User: The target is a TfoX/Sxy family protein from Gammaproteobacteria.

Target sequence: MKLRDMKGLGPKTEQQLMAIGIQSPEDLKRIGAVPVFLQLQRTRGTAVSLNFLYALVGAIENKSWQEIAKTEKSRLIQELEGYKEFANHNQDGDSHFTW

Starting antibody Fv, heavy (HC) and light (LC) chains each numbered sequentially: VH: QVQLVQSGAEVKKPGSSVKVSCKASGGTSDFYLIIWVRQAPGQGLEWMGRILVLTDTTNYAQKFQGRVTITADKSTTTAYMELSSLRSEDTAVYYCARVELLSPTEIRLDWGQGTLVTVSS VL: DIQMTQSPSTLSASVGDRVTITCRASQSVSSYLAWYQQKPGKAPKLLIYKASTLYSGVPSRFSGSGSGTEFTLTISSLQPDDFATYYCQQTYRSPPTFGQGTKLEIK

Co-folded model of the target and the binder:
Amino acid sequence: MKLRDMKGLGPKTEQQLMAIGIQSPEDLKRIGAVPVFLQLQRTRGTAVSLNFLYALVGAIENKSWQEIAKTEKSRLIQELEGYKEFANHNQDGDSHFTW
Amino acid sequence: QVQLVQSGAEVKKPGSSVKVSCKASGGTSDFYLIIWVRQAPGQGLEWMGRILVLTDTTNYAQKFQGRVTITADKSTTTAYMELSSLRSEDTAVYYCARVELLSPTEIRLDWGQGTLVTVSS
Amino acid sequence: DIQMTQSPSTLSASVGDRVTITCRASQSVSSYLAWYQQKPGKAPKLLIYKASTLYSGVPSRFSGSGSGTEFTLTISSLQPDDFATYYCQQTYRSPPTFGQGTKLEIK
């Protein structure tokens, strides 16, 4: 099974994921949608929308991104903000929760 | 449980460099920090720098800027700390530690066993 | 850099005592303060982070409090295993600096 064959993903998304080292559905599932989304944001900047995060979660869970946005949005936003805070404070040497 | 195993003790001459490895086993996430902390004999803990492994971004204490390089190899789950232009004051135990975010409010912190680096002529 | 100063530098106490160690920051670190225990020849162990959050597996006799510039680590009833050196570390701003340490000894 290829990344492009996962629900809600296609050849363009597969190419973007492969460019950051995600080569298979197993890689995506092992690493997790939120860390992968953050890596895409690092390489492409702020152009990567939250809908893409929902699509990655949907691909893992075999659900549409619309269903993920409807049922999992609050949990994913909390998880994303926790990862972002940790990453930003430890990447830029900025304040708050730096180790 | 993540285990960190560091490379063995080293004896170095002033002016040389040392590269200490820190190999992780048992971890399942690529989203963590590796930090490096040293402790001179009979002294306290001193933070040297860190690498956020997923983004390959580093931050160094100003004291070590220009002499320290921290790297990570995700394929081997190994981080490295290289300290150049060694002097006798760099004699210390060098520790690596792994900081992983488990939830928005919870971390896991695991330490390596330490690596003694002795700088003497 | 934010300087962290611990007091006392050495503390003598007996099993069963209530022990308090203080850590002061040169500027506010909000609640981003960790406490560590270290025994000779061993890596440090995390006890408390974010001022008052007990790390997993740490006995409940350990507690932390404070915010801003002044923090305390309390051991409610000292056990033989607690004789060690204790460090605070601010985790607010890079570089995340340590205090100089407090050695807790048997009286």
């Amino acid at each position: 099974m290829k990344l492009r064959d996962m629900k809600g993903l296609g050849p363009k998304t597969e190419q973007q994921l492969m460019a950051i080292g995600i080569q298979s559905p197993e890689d995506l599932k092992r690493i997790g949608a939120v860390p992968v989304f953050l890596q895409l944001q690092r390489t492409r900047g702020t152009a990567v929308s939250l809908n893409f995060l929902y699509a990655l979660v949907g691909a893992i869970e075999n659900k549409s991104w619309q269903e993920i946005a409807k049922t999992e949005k609050s949990r994913l936003i909390q998880e994303l903000e926790g990862y972002k805070e940790f990453a930003n404070h430890n990447q830029d040497g900025d304040s708050h929760f730096t180790w | 449980q993540v285990q960190l195993v560091q490379s063995g003790a080293e004896v170095k001459k002033p002016g040389s460099s040392v590269k200490v490895s820190c190999k992780a086993s048992g971890g399942t996430s690529d989203f963590y920090l590796i930090i490096w902390v040293r402790q001179a004999p009979g002294q306290g803990l001193e933070w040297m720098g860190r690498i956020l492994v997923l983004t390959d971004t580093t931050n160094y204490a100003q004291k070590f800027q220009g002499r320290v390089t921290i790297t990570a190899d995700k394929s081997t789950t190994t981080a490295y700390m290289e300290l150049s232009s060694l002097r006798s004051e760099d004699t210390a135990v060098y520790y690596c530690a792994r900081v992983e975010l488990l939830s928005p409010t919870e971390i896991r912190l695991d330490w390596g066993q330490g690596t003694l680096v002795t700088v003497s002529s | 850099d934010i300087q962290m100063t611990q007091s006392p530098s050495t503390l003598s106490a007996s099993v069963g005592d209530r022990v308090t160690i203080t850590c002061r920051a040169s500027q506010s670190v909000s609640s981003y303060l960790a406490w560590y225990q270290q025994k000779p020849g061993k890596a440090p162990k995390l006890l408390i982070y974010k001022a008052s959050t007990l790390y997993s597996g740490v006995p409940s006799r350990f507690s932390g409090s404070g915010s801003g510039t002044e923090f305390t680590l309390t051991i409610s009833s000292l056990q033989p295993d607690d004789f060690a050196t204790y460090y605070c570390q601010q985790t607010y701003r890079s570089p995340p600096t340590f205090g100089q340490g407090t050695k807790l000894e048997i009286k």

Reply: All structures and binding effects described here are computed predictions, with none measured.

User: What does HC Leu52Phe do in the first trial?

Reply: It ranks about the same, so the parent sequence stays. In CDR-H2, Leu52 rests against target Ala87 and Gln91. The Phe variant has no reliable pose, so its contacts are unknown.

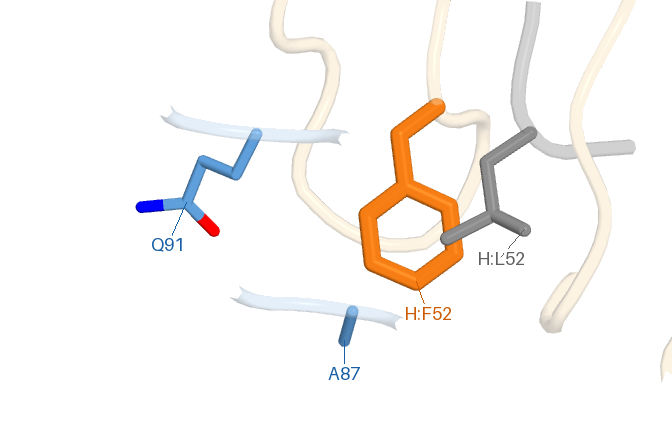
HC Leu52Phe near target Ala87 and Gln91, with the old side chain gray, the new one orange and the target blue. These views use one predicted model apiece and draw its polar contacts as dashes; some don't hold up in repeat predictions, and the text doesn't count them.

User: And HC Leu52Phe/HC Leu54Tyr/LC Thr91Asn together?

Reply: This ranks better and becomes the parent sequence. In CDR-H2, Leu54 only grazes target Gln39, whereas Tyr lies against Leu38, Gln39 and Arg42 and hydrogen-bonds to all three. Phe52 touches target Ala87. In CDR-L3, Asn91 keeps the backbone bonds to target Phe97 and Thr98 but loses Thr's contact with Trp99. Tyr's reach is a plausible contributor, but no single swap can take the credit.

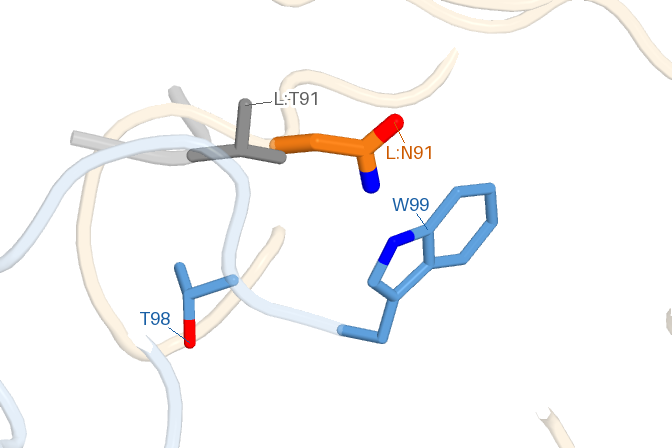
LC Thr91Asn with target Thr98 and Trp99.

User: What about HC Leu33His, in CDR-H1?

Reply: Predicted affinity is higher, and the swap is carried forward. Leu contacts target Phe86, Asn90 and Trp99. His keeps only Phe86 but adds a hydrogen bond to its backbone, which Leu's side chain cannot make. That bond may explain the gain, though the pose also shifts.

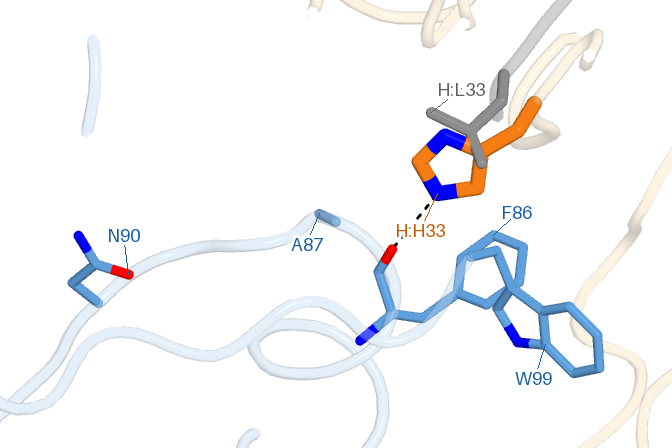
HC Leu33His with target Phe86, Ala87, Asn90 and Trp99.

User: How does LC Asn91Ile fare?

Reply: It ranks worse, so Asn stays. In the current pose, Asn bonds to the backbone of target Thr98 through both its side chain and its own backbone. Ile keeps backbone bonding and touches target Phe97 and Trp99, but this nonpolar contact apparently fails to replace the amide's bond.

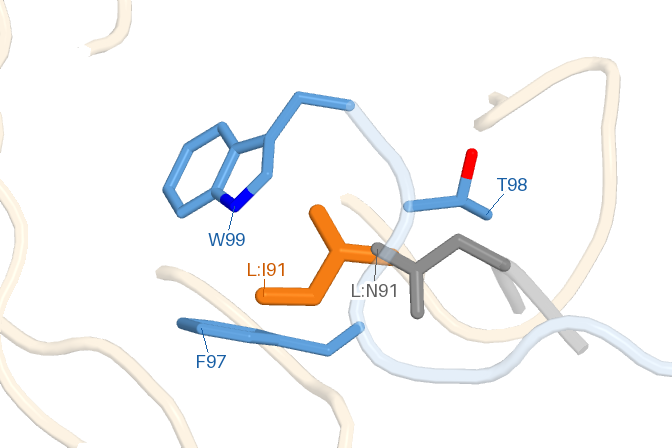
LC Asn91Ile with target Phe97, Thr98 and Trp99.

User: And LC Tyr32Trp, in CDR-L1?

Reply: The swap is expected to hurt and is dropped. Both rings lie against target Glu85, His96 and Thr98 and hydrogen-bond to His96. Only Tyr also bonds to Glu85, suggesting that its hydroxyl is worth more than a larger ring.

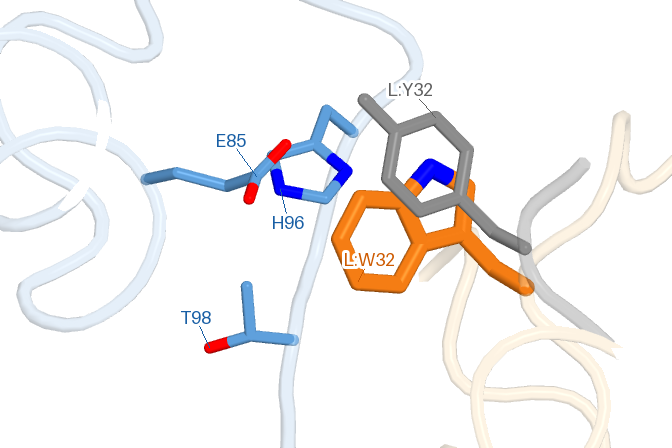
LC Tyr32Trp with target Glu85, His96 and Thr98.

User: What happens with HC Tyr54Lys?

Reply: It ranks far lower, so Tyr stays. Tyr now covers target Ile31, Pro35 and Gln39, hydrogen-bonding to Gln39 and the Pro35 backbone. Lys yields no dependable pose, but a flexible, charged chain probably suits this partly nonpolar helical surface poorly.

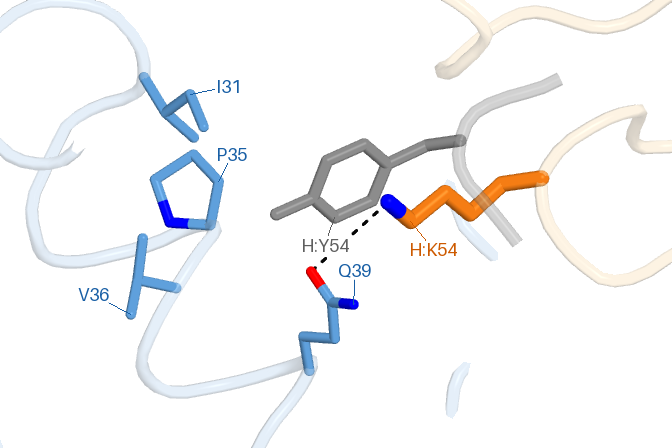
HC Tyr54Lys with target Ile31, Pro35, Val36 and Gln39.

User: How about LC Tyr92Phe?

Reply: It is predicted to be tolerated, with no gain, so the parent sequence stands. This CDR-L3 residue loses its contact with target His96 but keeps its backbone bond to Phe97, which needs no hydroxyl.

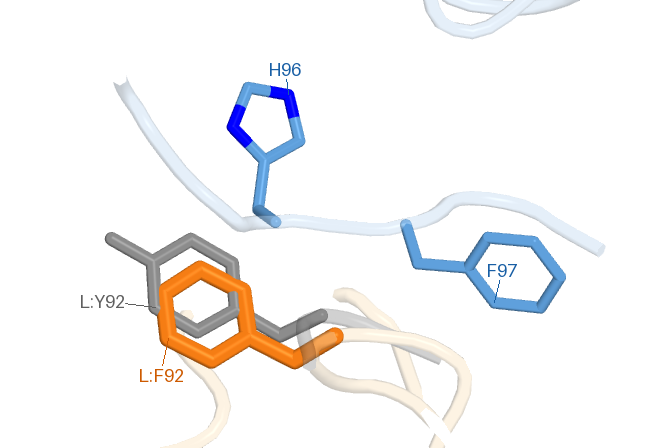
LC Tyr92Phe with target His96 and Phe97.

User: What does HC Tyr32Arg do?

Reply: Predicted affinity is far lower, and the swap is discarded. This CDR-H1 Tyr only brushes target Phe86, and the Arg variant cannot be placed with confidence, so contacts do not explain the drop. The ring may support the loop's shape.

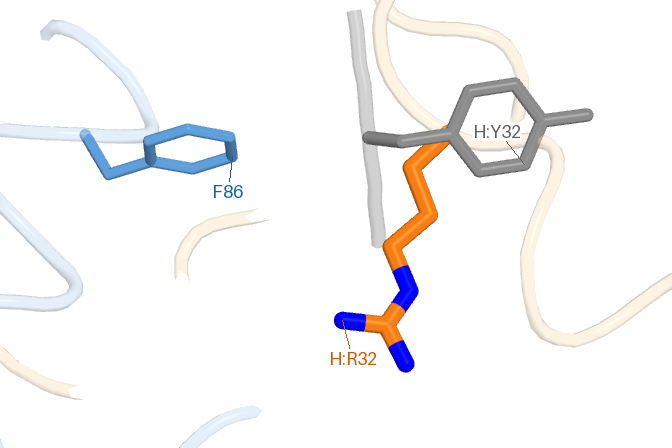
HC Tyr32Arg laid onto the parent sequence's pose, near target Phe86.

User: And HC Val99Arg, in CDR-H3?

Reply: It is predicted to be very damaging, so Val remains. Val nestles against target Phe86 and Trp99. No trustworthy pose emerges for Arg, but a long, charged side chain likely fits badly against those aromatic rings.

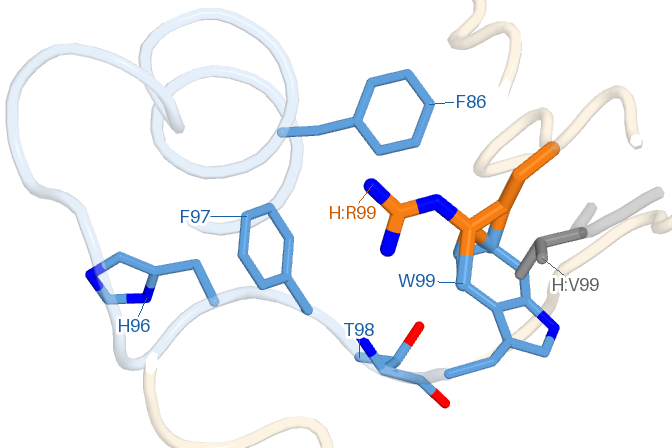
HC Val99Arg with target Phe86, His96, Phe97, Thr98 and Trp99.

User: What comes of HC Thr55Tyr?

Reply: It ranks far better and joins the parent sequence. In CDR-H2, Thr touches only target Arg42. Tyr keeps that contact, adds a backbone bond to Arg42, reaches Ala87 and His89, and hydrogen-bonds to His89. Bridging these two target segments seems to outweigh losing the bond from HC Tyr54 to target Gln39 and the salt bridge from LC Lys50 to target Glu85.

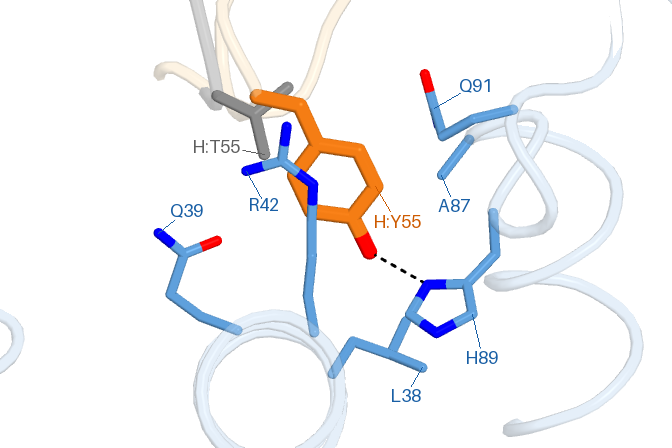
HC Thr55Tyr with target Leu38, Gln39, Arg42, Ala87, His89 and Gln91.

User: How does HC Asn59His compare?

Reply: It ranks far worse and is left out. Neither residue contacts the target consistently from this CDR-H2 position. The effect may be indirect: HC Tyr55 stops packing against target Ala87 and His89, and LC Tyr92 loses its bond to target Phe97, although the LC Lys50 salt bridge returns.

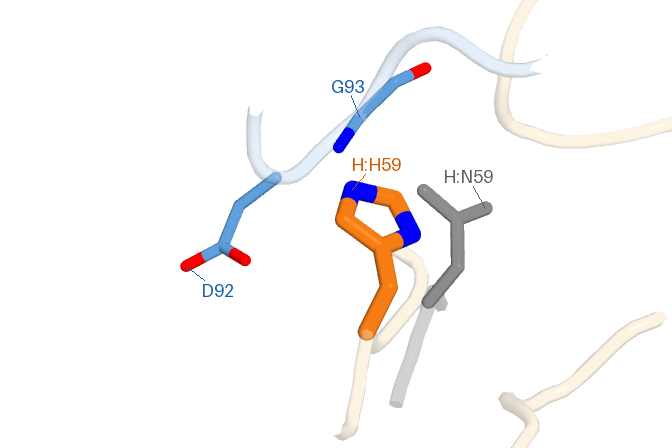
HC Asn59His near target Asp92 and Gly93.

User: What about HC Tyr54Val?

Reply: The swap is expected to hurt greatly, so Tyr is kept. Tyr rests on target Pro35 and Gln39 and bonds to the Pro35 backbone, while Val scarcely reaches Gln39. Neighboring HC Tyr55 also lets go of target His89. A small nonpolar side chain appears insufficient here.

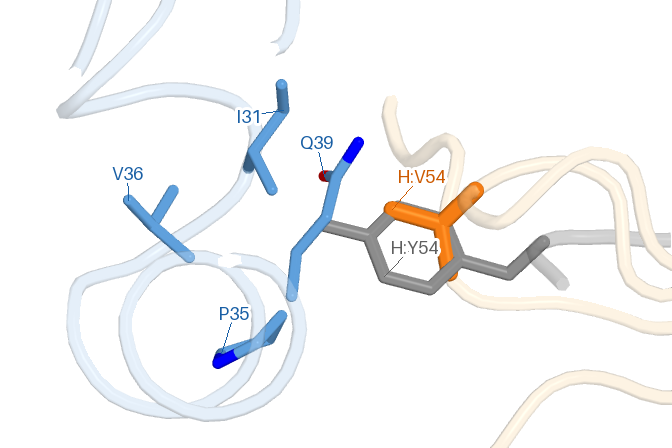
HC Tyr54Val with target Ile31, Pro35, Val36 and Gln39.

User: And LC Ser94Asn, in CDR-L3?

Reply: Predicted affinity is essentially unchanged, and Ser stays. Ser has no persistent target contact, while Asn touches target Thr98. The LC Lys50 salt bridge reappears, but LC Tyr92 loses its bond to target Phe97, so the changes may cancel.

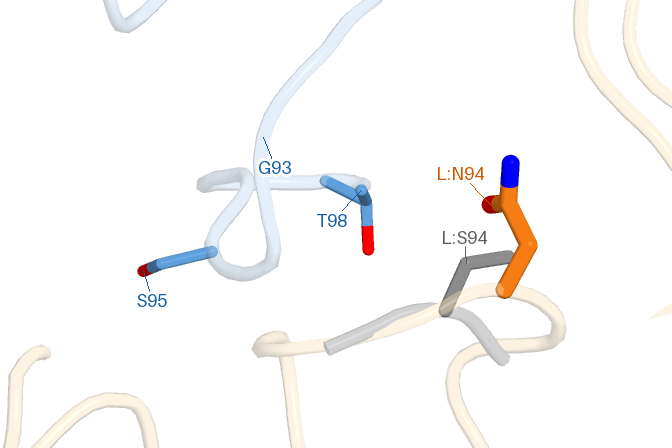
LC Ser94Asn with target Gly93, Ser95 and Thr98.

User: What does HC Tyr55Phe do?

Reply: It ranks level with the parent sequence, which is retained. Phe loses the hydrogen bond to target His89 and the Ala87 contact, but still spans Arg42 and His89 and adds Leu38 and Gln39. The advantage over Thr therefore seems to come mainly from the ring.

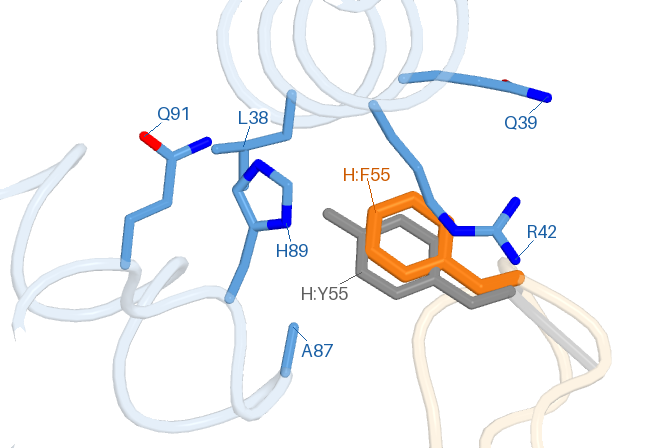
HC Tyr55Phe with target Leu38, Gln39, Arg42, Ala87, His89 and Gln91.

User: And HC Tyr54Phe?

Reply: It is predicted to be tolerated, without improving on Tyr, which stays. Phe gives up the bond to the target Pro35 backbone but still covers Pro35 and Gln39, and adds Ile31. Set beside Lys and Val, this suggests that the ring matters more than the hydroxyl.

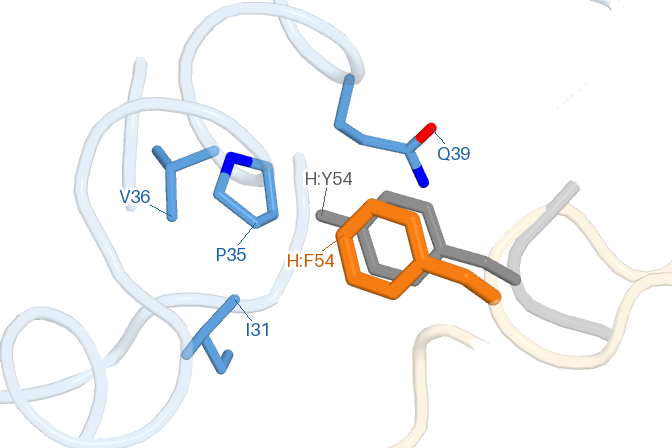
HC Tyr54Phe with target Ile31, Pro35, Val36 and Gln39.

User: Which design ranks best overall?

Reply: The one carrying HC Leu33His/Leu52Phe/Leu54Tyr/Thr55Tyr and LC Thr91Asn. It ranks far better than the start, and its interface is predicted with confidence.

Final sequence: VH: QVQLVQSGAEVKKPGSSVKVSCKASGGTSDFYHIIWVRQAPGQGLEWMGRIFVYYDTTNYAQKFQGRVTITADKSTTTAYMELSSLRSEDTAVYYCARVELLSPTEIRLDWGQGTLVTVSS VL: DIQMTQSPSTLSASVGDRVTITCRASQSVSSYLAWYQQKPGKAPKLLIYKASTLYSGVPSRFSGSGSGTEFTLTISSLQPDDFATYYCQQNYRSPPTFGQGTKLEIK

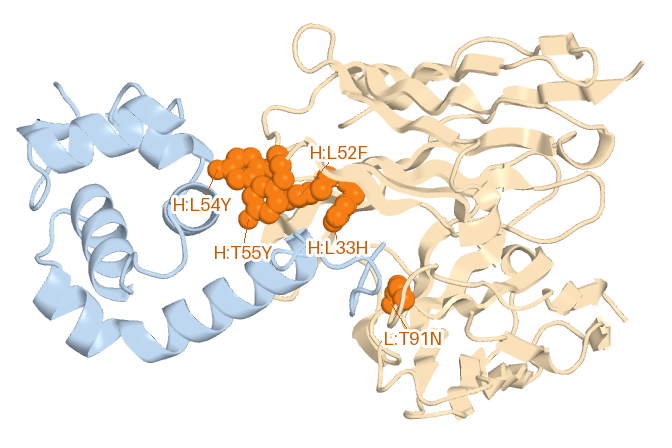
The whole final complex, with the target pale blue, the binder pale orange and the changed side chains as orange spheres.

User: What does this target want from a binder?

Reply: The predictions favor nonpolar packing around target Phe86 and Trp99. HC Val99 and Ile107 touch both, while HC Phe31, Phe52 and Leu101 add to Phe86, and HC Ile35, Trp47, Leu109 and LC Tyr49 surround Trp99.

They also favor aromatic rings, Tyr or Phe, at HC 54 against target Pro35 and Gln39, and at HC 55 across target Arg42 and His89. Hydrogen-bonding side chains are preferred at HC His33, facing the target Phe86 backbone, and LC Tyr32, facing target Glu85. At LC 91, Asn is favored over Ile, while LC 92 and 94 accept the similar residues tried.

The swaps predicted to be damaging, and so to avoid, are Arg at HC 32 or 99, Lys or Val at HC 54, His at HC 59, Trp at LC 32 and Ile at LC 91. HC 32 and 59 suggest that even positions with little target contact can matter.